User: One residue stands out on this face of GlpE, a bacterial thiosulfate sulfurtransferase: a histidine a few positions past the catalytic cysteine, where a loop turns into a helix. I'd like to learn what a nanobody needs in order to sit here. Both chains are numbered sequentially, nanobody included.
The target, GlpE: MNNFKRISTTDANELILRQTNLIDIRDQNSFNTRHIDNAINLNDENIESFIKEADKKIPTIVYCYHGHSSQNAAQYLSSMGFTEVYSVDGGFEDWKKSVI
The starting nanobody: DVQLVESGGGLVQPGGSLRLSCAASGRTDSLGITGWFRQAPGKEREFVVAIGPGGYTYDAVSLEGRFTISRDNAKNTVYLQINSLRPEDTAVYYCASTRYKLHFASFSPENFDYWGQGTLVTVSS
How far can the answers be trusted?

Advisor: As computed estimates only. The structures are modelled, and each verdict on binding reflects how favorably a structure prediction model rates that variant's interface; nothing has been measured. The histidine is His68, and its helix continues through Gln71, Asn72 and Tyr76. For the starting nanobody, the model finds no placement it trusts, so there are no reliable contacts to begin from.

User: Start with tyrosine in place of Ser30 in CDR1, plus valine in place of Gly52 and serine in place of Tyr58, both in CDR2. Is this variant going to bind the target worse?

Advisor: Yes, worse, according to the prediction. Neither the starting nanobody nor this variant gets a dependable placement, so there are no contacts to compare and the drop goes unexplained. The starting nanobody remains the working design.

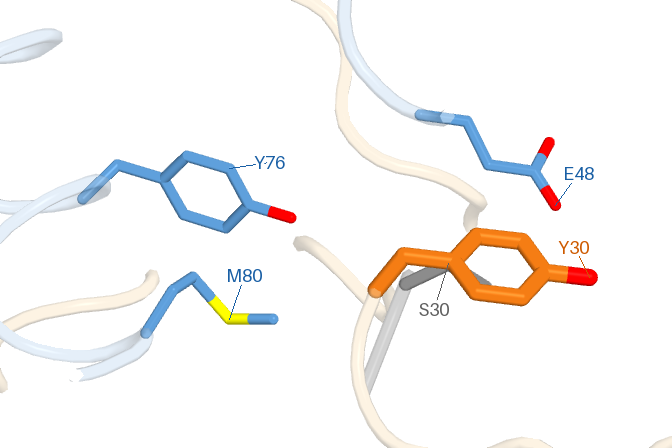
Tyrosine in place of Ser30, new side chain orange and old one gray, near the target's Glu48, Tyr76 and Met80 in blue. Throughout, dashed lines are the polar contacts of just the one model drawn; the text goes by what most predictions agree on, which may be fewer bonds.

User: Next, glutamate in place of Asp29 and glycine in place of Ser30, both in CDR1, with isoleucine in place of Tyr56 in CDR2. Would that hurt how this binder sticks to the target?

Advisor: No, it should help, and by a large margin in the prediction. The model now settles on a pose. Binder Ile56 lies against the target's His68, Gln71 and Asn72, Glu29 rests on Met80, and Gly30 lightly grazes Tyr76, Ser79 and Met80. Isoleucine probably suits the spot as a compact, greasy side chain, though the three substitutions came together and can't be credited separately. This variant becomes the working design.

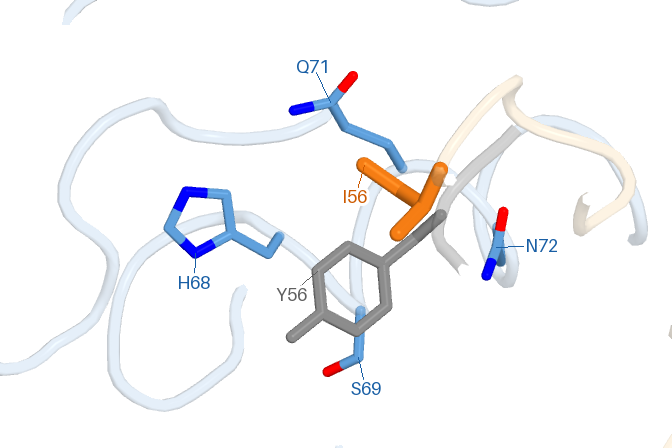
Isoleucine in place of Tyr56, shown with target residues His68, Ser69, Gln71 and Asn72.

User: Staying in CDR2, take leucine in place of Pro53 and alanine in place of Gly54. Relative to the working design, would this pair be expected to raise or lower binding to the target?

Advisor: Lower it, most likely, and by a lot. In the working design, Pro53 packs against the target's Asn72 and Gln75, while Gly54 uses its backbone to hydrogen-bond with Asn72. With both replaced, the model loses its confident placement, and those contacts go with it. The pair doesn't reveal which change matters more. The working design stands.

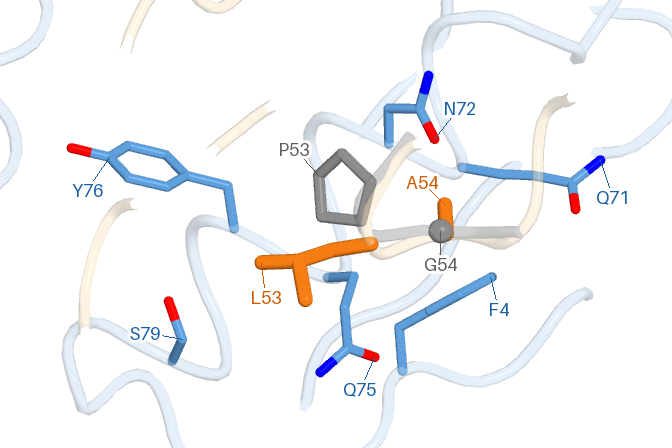
Leucine in place of Pro53 and alanine in place of Gly54, near target residues Phe4, Gln71, Asn72, Gln75, Tyr76 and Ser79.

User: What about arginine in place of Gly54, together with serine in place of Ile56? Is that variant going to bind the target worse?

Advisor: Yes, much worse, in the model's estimate. Gly54's backbone bond to Asn72 and Ile56's packing on His68, Gln71 and Asn72 both vanish as the pose dissolves. Serine is small and polar, so it probably can't replace isoleucine's greasy surface; the long, charged arginine may add to the trouble. The working design is unchanged.

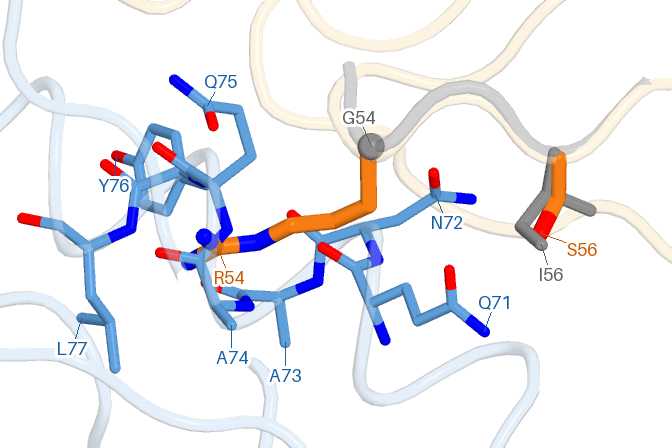
Arginine in place of Gly54 and serine in place of Ile56, beside the target helix from Gln71 to Leu77.

User: Now one change in each loop: lysine in place of Gly30 in CDR1, phenylalanine in place of Ile56 in CDR2 and leucine in place of Tyr100 in CDR3. Would that hurt how the binder sticks?

Advisor: Yes, it's predicted to hurt badly. In the working design, Tyr100 packs on the target's Asn72, Ala73 and Tyr76, and its side chain hydrogen-bonds to the backbone of Ala73. The variant has no trustworthy pose, so that anchor is gone along with Ile56's packing and Gly30's light touch. Leucine lacks both the aromatic ring and the hydroxyl, a plausible part of the loss, but three changes are mixed here. The working design is kept.

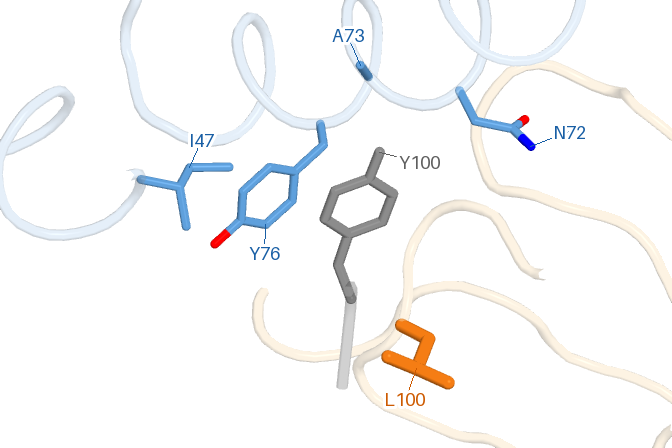
Leucine in place of Tyr100, with target residues Ile47, Asn72, Ala73 and Tyr76.

User: Then try phenylalanine in place of Tyr100, with arginine in place of His103, also in CDR3. Relative to the working design, is the predicted binding higher or lower?

Advisor: Higher, most likely, by a clear step. Phe100 gives up the hydrogen bond to Ala73 but still packs on Asn72, Ala73 and Tyr76. Arg103 keeps the backbone hydrogen bond that His103 made to Asp44 and now also lies against Asp27; a positive side chain plausibly suits that acidic neighbor. Glu29 loses its packing on Met80, so the predicted gain isn't free. The two substitutions go forward together, their shares unknown.

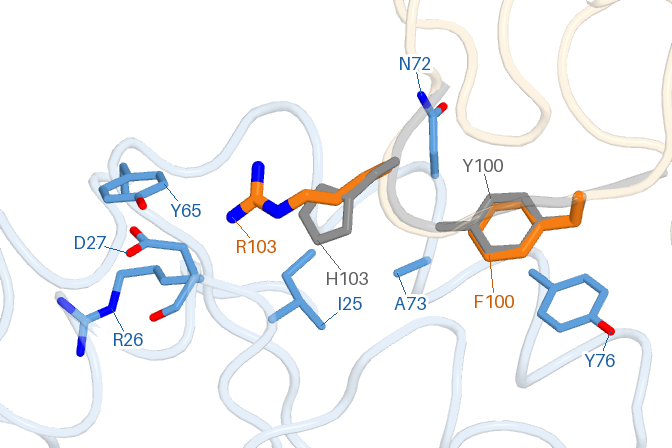
Phenylalanine in place of Tyr100 and arginine in place of His103, near target residues Ile25, Arg26, Asp27, Tyr65, Asn72, Ala73 and Tyr76.

User: With those in place, consider isoleucine for Gly54, valine for Ile56 and histidine for Lys101 in CDR3. Is this variant going to bind the target worse?

Advisor: Yes, far worse, as predicted. The modelled placement falls apart, taking Gly54's backbone bond to Asn72, Ile56's packing and Lys101's contact with Asp44. Valine is still greasy but smaller than isoleucine, so it may fill the space less well. Even so, the result can't be pinned on any one of the three. The working design stays put.

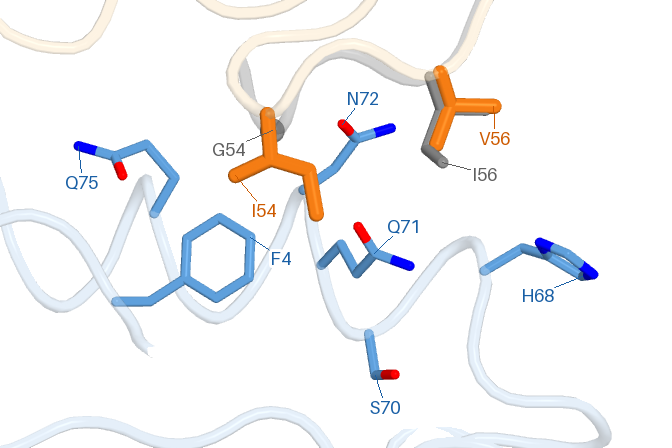
Isoleucine in place of Gly54 and valine in place of Ile56, with target residues Phe4, His68, Ser70, Gln71, Asn72 and Gln75.

User: Next, isoleucine in place of Gly30 in CDR1, valine in place of Thr98 and glutamate in place of Asn111, the last two in CDR3. Would that hurt how this binder sticks to the target?

Advisor: No, it should help, with a clear predicted gain. The explanation isn't at the changed positions: Ile30 only grazes Tyr76, as Gly30 did, and positions 98 and 111 have no lasting contact before or after. The new contacts appear elsewhere. Glu29 packs on Met80 again and adds a backbone hydrogen bond to Ser79, while Arg99 forms a salt bridge with the target's Glu48. How the substitutions bring that about is unclear, but all three join the working design.

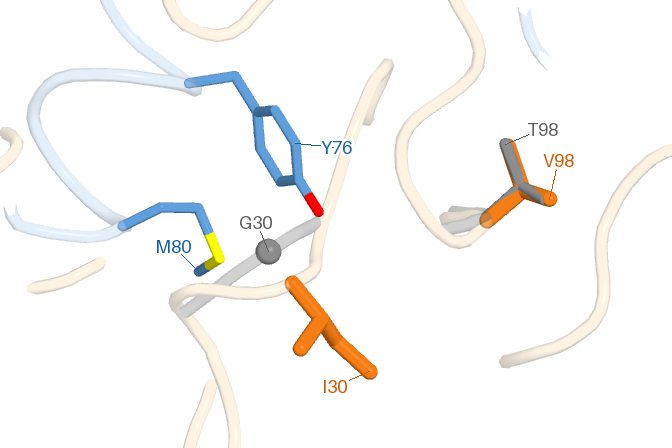
Isoleucine in place of Gly30 and valine in place of Thr98, with target residues Tyr76 and Met80.

User: From there, valine in place of Ile56, asparagine in place of Phe100 and glycine in place of Arg103. Relative to the working design, would that be expected to raise or lower binding to the target?

Advisor: Lower it, most likely, and sharply. No firm pose survives, so Ile56's packing, Phe100's packing on Asn72, Ala73 and Tyr76, and the backbone bond from position 103 to Asp44 all disappear. Asparagine is polar and has no aromatic ring, making it an unlikely stand-in for phenylalanine, though it's only one of three suspects. The working design remains.

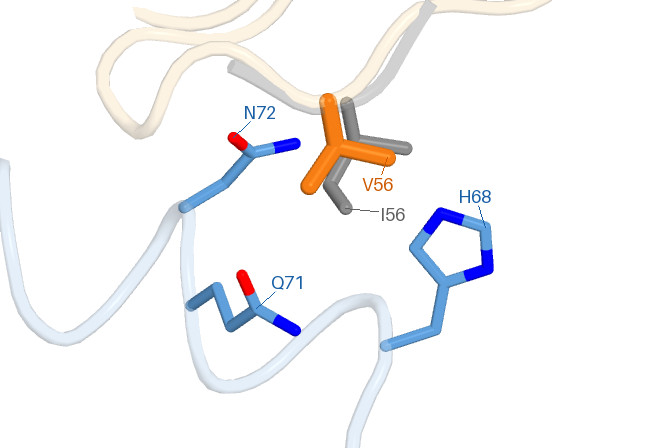
Valine in place of Ile56, facing target residues His68, Gln71 and Asn72.

User: Suppose leucine replaces both Gly54 and Phe100, and valine replaces Ile56. Is that variant going to bind the target worse?

Advisor: Yes, much worse by prediction, and the binder settles in a different pose. Leu54 now packs on the target's Leu42, Asn43 and Ile47, Val56 just grazes Asp44, and Leu100 lightly meets Ile47, Glu48, Ile51 and Tyr76. The original grip on Asn72 from positions 54, 56 and 100 is lost. One new greasy contact evidently doesn't compensate. The working design holds.

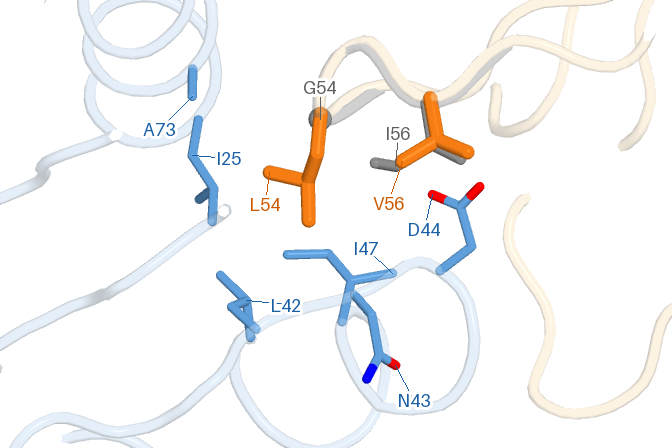
Leucine in place of Gly54 and valine in place of Ile56, with target residues Ile25, Leu42, Asn43, Asp44, Ile47 and Ala73.

User: How about threonine for Ile56, threonine for Arg99 and histidine for Arg103? Would this hurt how the binder sticks?

Advisor: Yes, it's predicted to hurt a great deal. Thr56 trades isoleucine's packing for a side-chain hydrogen bond to the backbone of His68. Thr99 touches nothing steadily, and having no charge, it can't keep the salt bridge to Glu48. His103 retains the backbone bond to Asp44 and adds a side-chain bond to the backbone of Ile25, while Leu102 gains packing on Asp44. Those additions don't rescue the prediction, and the working design is retained.

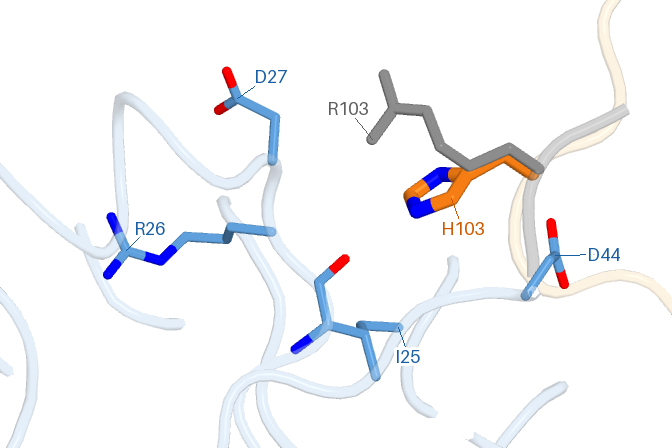
Histidine in place of Arg103, near target residues Ile25, Arg26, Asp27 and Asp44.

User: Now leucine in place of Ile56, tyrosine in place of Phe100 and arginine in place of Leu102 in CDR3. Relative to the working design, is the predicted binding higher or lower?

Advisor: Lower, most likely, by a wide margin. In the working design, Leu102 packs among the target's Ile25, Leu42, Asn43 and Ile47, and its backbone hydrogen-bonds to Asp44. The variant gets no reliable placement. A charged arginine is a poor match for that largely greasy pocket, which may be a major factor, but the other two changes cloud the picture. No substitution is carried forward.

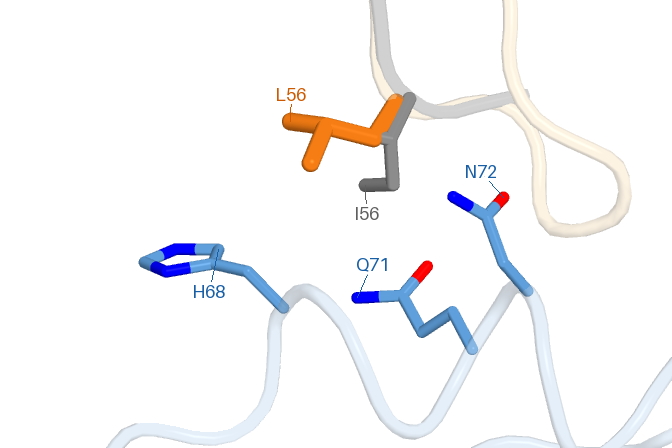
Leucine in place of Ile56, with target residues His68, Gln71 and Asn72.

User: And tryptophan in place of Gly54, methionine in place of Phe100 and isoleucine in place of Leu102? Is that variant going to bind the target worse?

Advisor: Yes, far worse in the model's view. Again the pose is lost, and with it Gly54's bond to Asn72, Phe100's packing and Leu102's contacts. Tryptophan is very bulky where glycine had no side chain at all, so crowding is a reasonable guess. Methionine and isoleucine are both greasy, yet neither saves the variant. The working design continues.

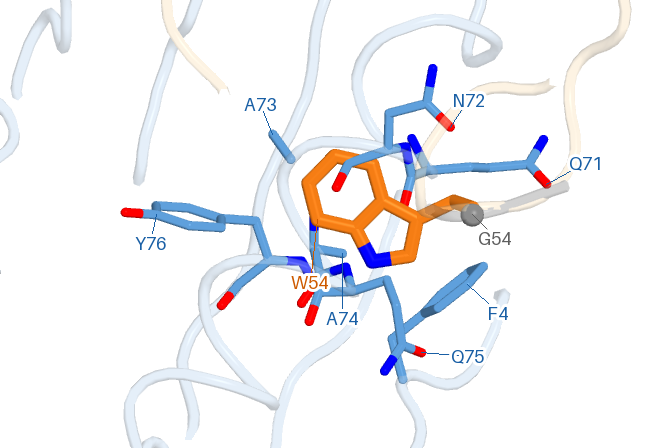
Tryptophan in place of Gly54, beside target residue Phe4 and the helix from Gln71 to Tyr76.

User: Take alanine in place of Gly54, glutamate in place of Ile56 and isoleucine in place of Arg103. Would that hurt how this binder sticks to the target?

Advisor: Yes, it's predicted to hurt, though less drastically than many of the others. Ala54 keeps the backbone bond to Asn72 and even packs on Phe4, Gln71 and Asn72. Ile103 keeps its backbone bond to Asp44. The visible loss is at position 56, where glutamate makes no steady contact; its charge probably suits this packing spot poorly. The working design is unaltered.

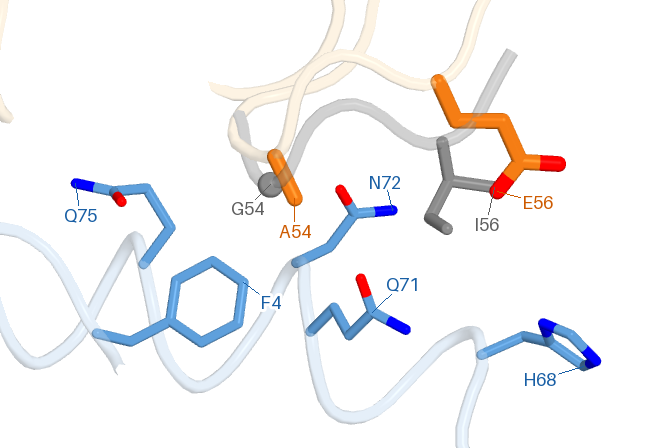
Alanine in place of Gly54 and glutamate in place of Ile56, near target residues Phe4, His68, Gln71, Asn72 and Gln75.

User: A smaller set: serine in place of Ile56 and histidine in place of Lys101. Relative to the working design, would that be expected to raise or lower binding to the target?

Advisor: Lower it, most likely, and severely. Ser56 only brushes His68, whereas His101 grazes Asp44 just as Lys101 did. That points toward serine's lack of greasy bulk, without proving it. The damage also spreads: Glu29 loses both its contacts, and Arg99 loses its salt bridge with Glu48. The working design is still the one to beat.

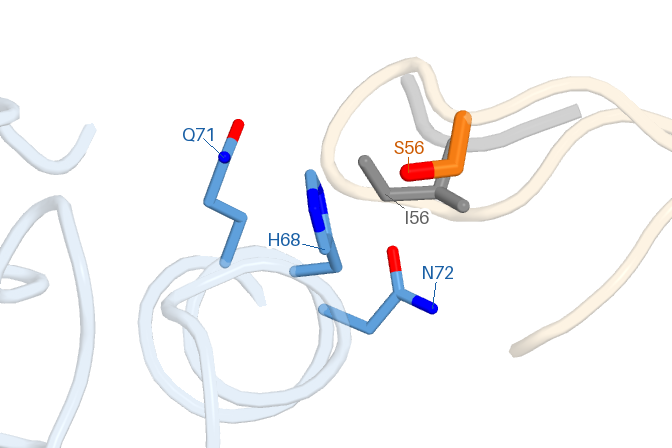
Serine in place of Ile56, with target residues His68, Gln71 and Asn72.

User: And leucine in place of Pro53 with threonine in place of Arg103? Is this variant going to bind the target worse?

Advisor: Yes, far worse, the model predicts. Locally it looks respectable: Leu53 packs on Gln75 and Tyr76 and makes a backbone bond to Asn72, while Thr103 keeps the backbone bond to Asp44 and adds one from its side chain. But Ile56 loses its packing on His68 and Asn72, and Glu29 loses its bond to Ser79. Leucine's different shape may shift the loop, though the contacts don't settle it.

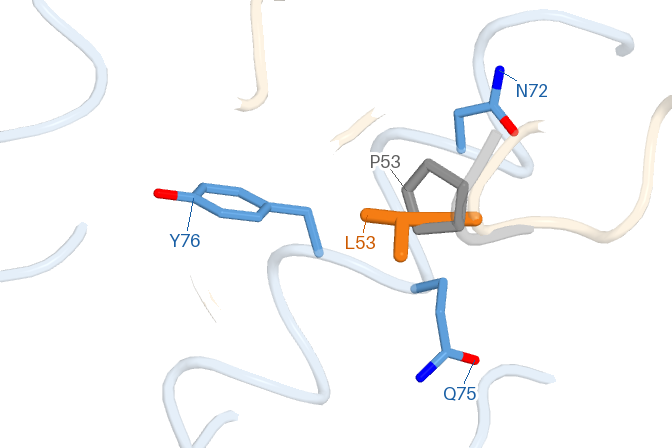
Leucine in place of Pro53, near target residues Asn72, Gln75 and Tyr76.

User: So which design comes out on top?

Advisor: The one carrying Glu29, Ile30, Ile56, Val98, Phe100, Arg103 and Glu111, predicted to bind far better than the starting nanobody.
Final design: DVQLVESGGGLVQPGGSLRLSCAASGRTEILGITGWFRQAPGKEREFVVAIGPGGITYDAVSLEGRFTISRDNAKNTVYLQINSLRPEDTAVYYCASVRFKLRFASFSPEEFDYWGQGTLVTVSS

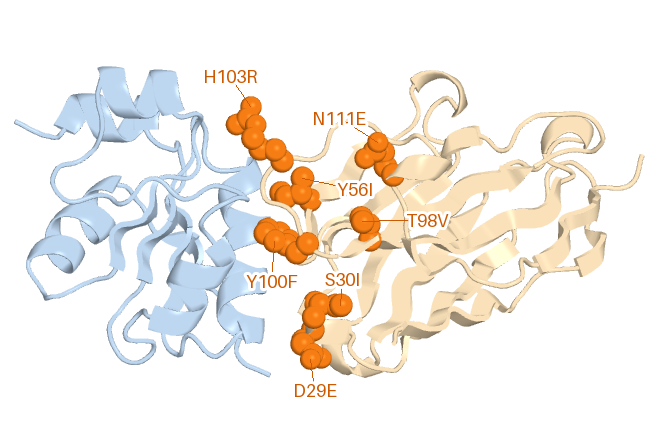
The whole final complex, target pale blue and binder pale orange, with side chains that differ from the start as orange spheres.

User: What does this target seem to want from a binder?

Advisor: The predictions favor a greasy, well-fitted center with polar contacts around it. At position 56, isoleucine packs on His68, Gln71 and Asn72; every variant replacing it with a smaller, polar, charged or differently shaped side chain is predicted to fare worse, always alongside other changes. At 100, they favor an aromatic ring against Asn72, Ala73 and Tyr76. Leucine, asparagine and methionine all appear in losing variants, and phenylalanine versus tyrosine is never tested alone.

The predictions also favor keeping Gly54 and Pro53 beside Asn72: every replacement tried falls in a losing variant, although alanine at 54 can preserve the backbone bond. They favor Leu102 in its greasy pocket, and Arg99 opposite Glu48. Glu29 looks worth keeping for Ser79 and Met80, and Tyr58 for its hydrogen bond to Asn72. Arginine at 103 is favored more tentatively, since the backbone bond to Asp44 persists with several side chains there.

Above all, they favor avoiding bulk at 54 and not trading the packing at 56 for isolated hydrogen bonds. Whether any of this holds in a real binding experiment remains unknown.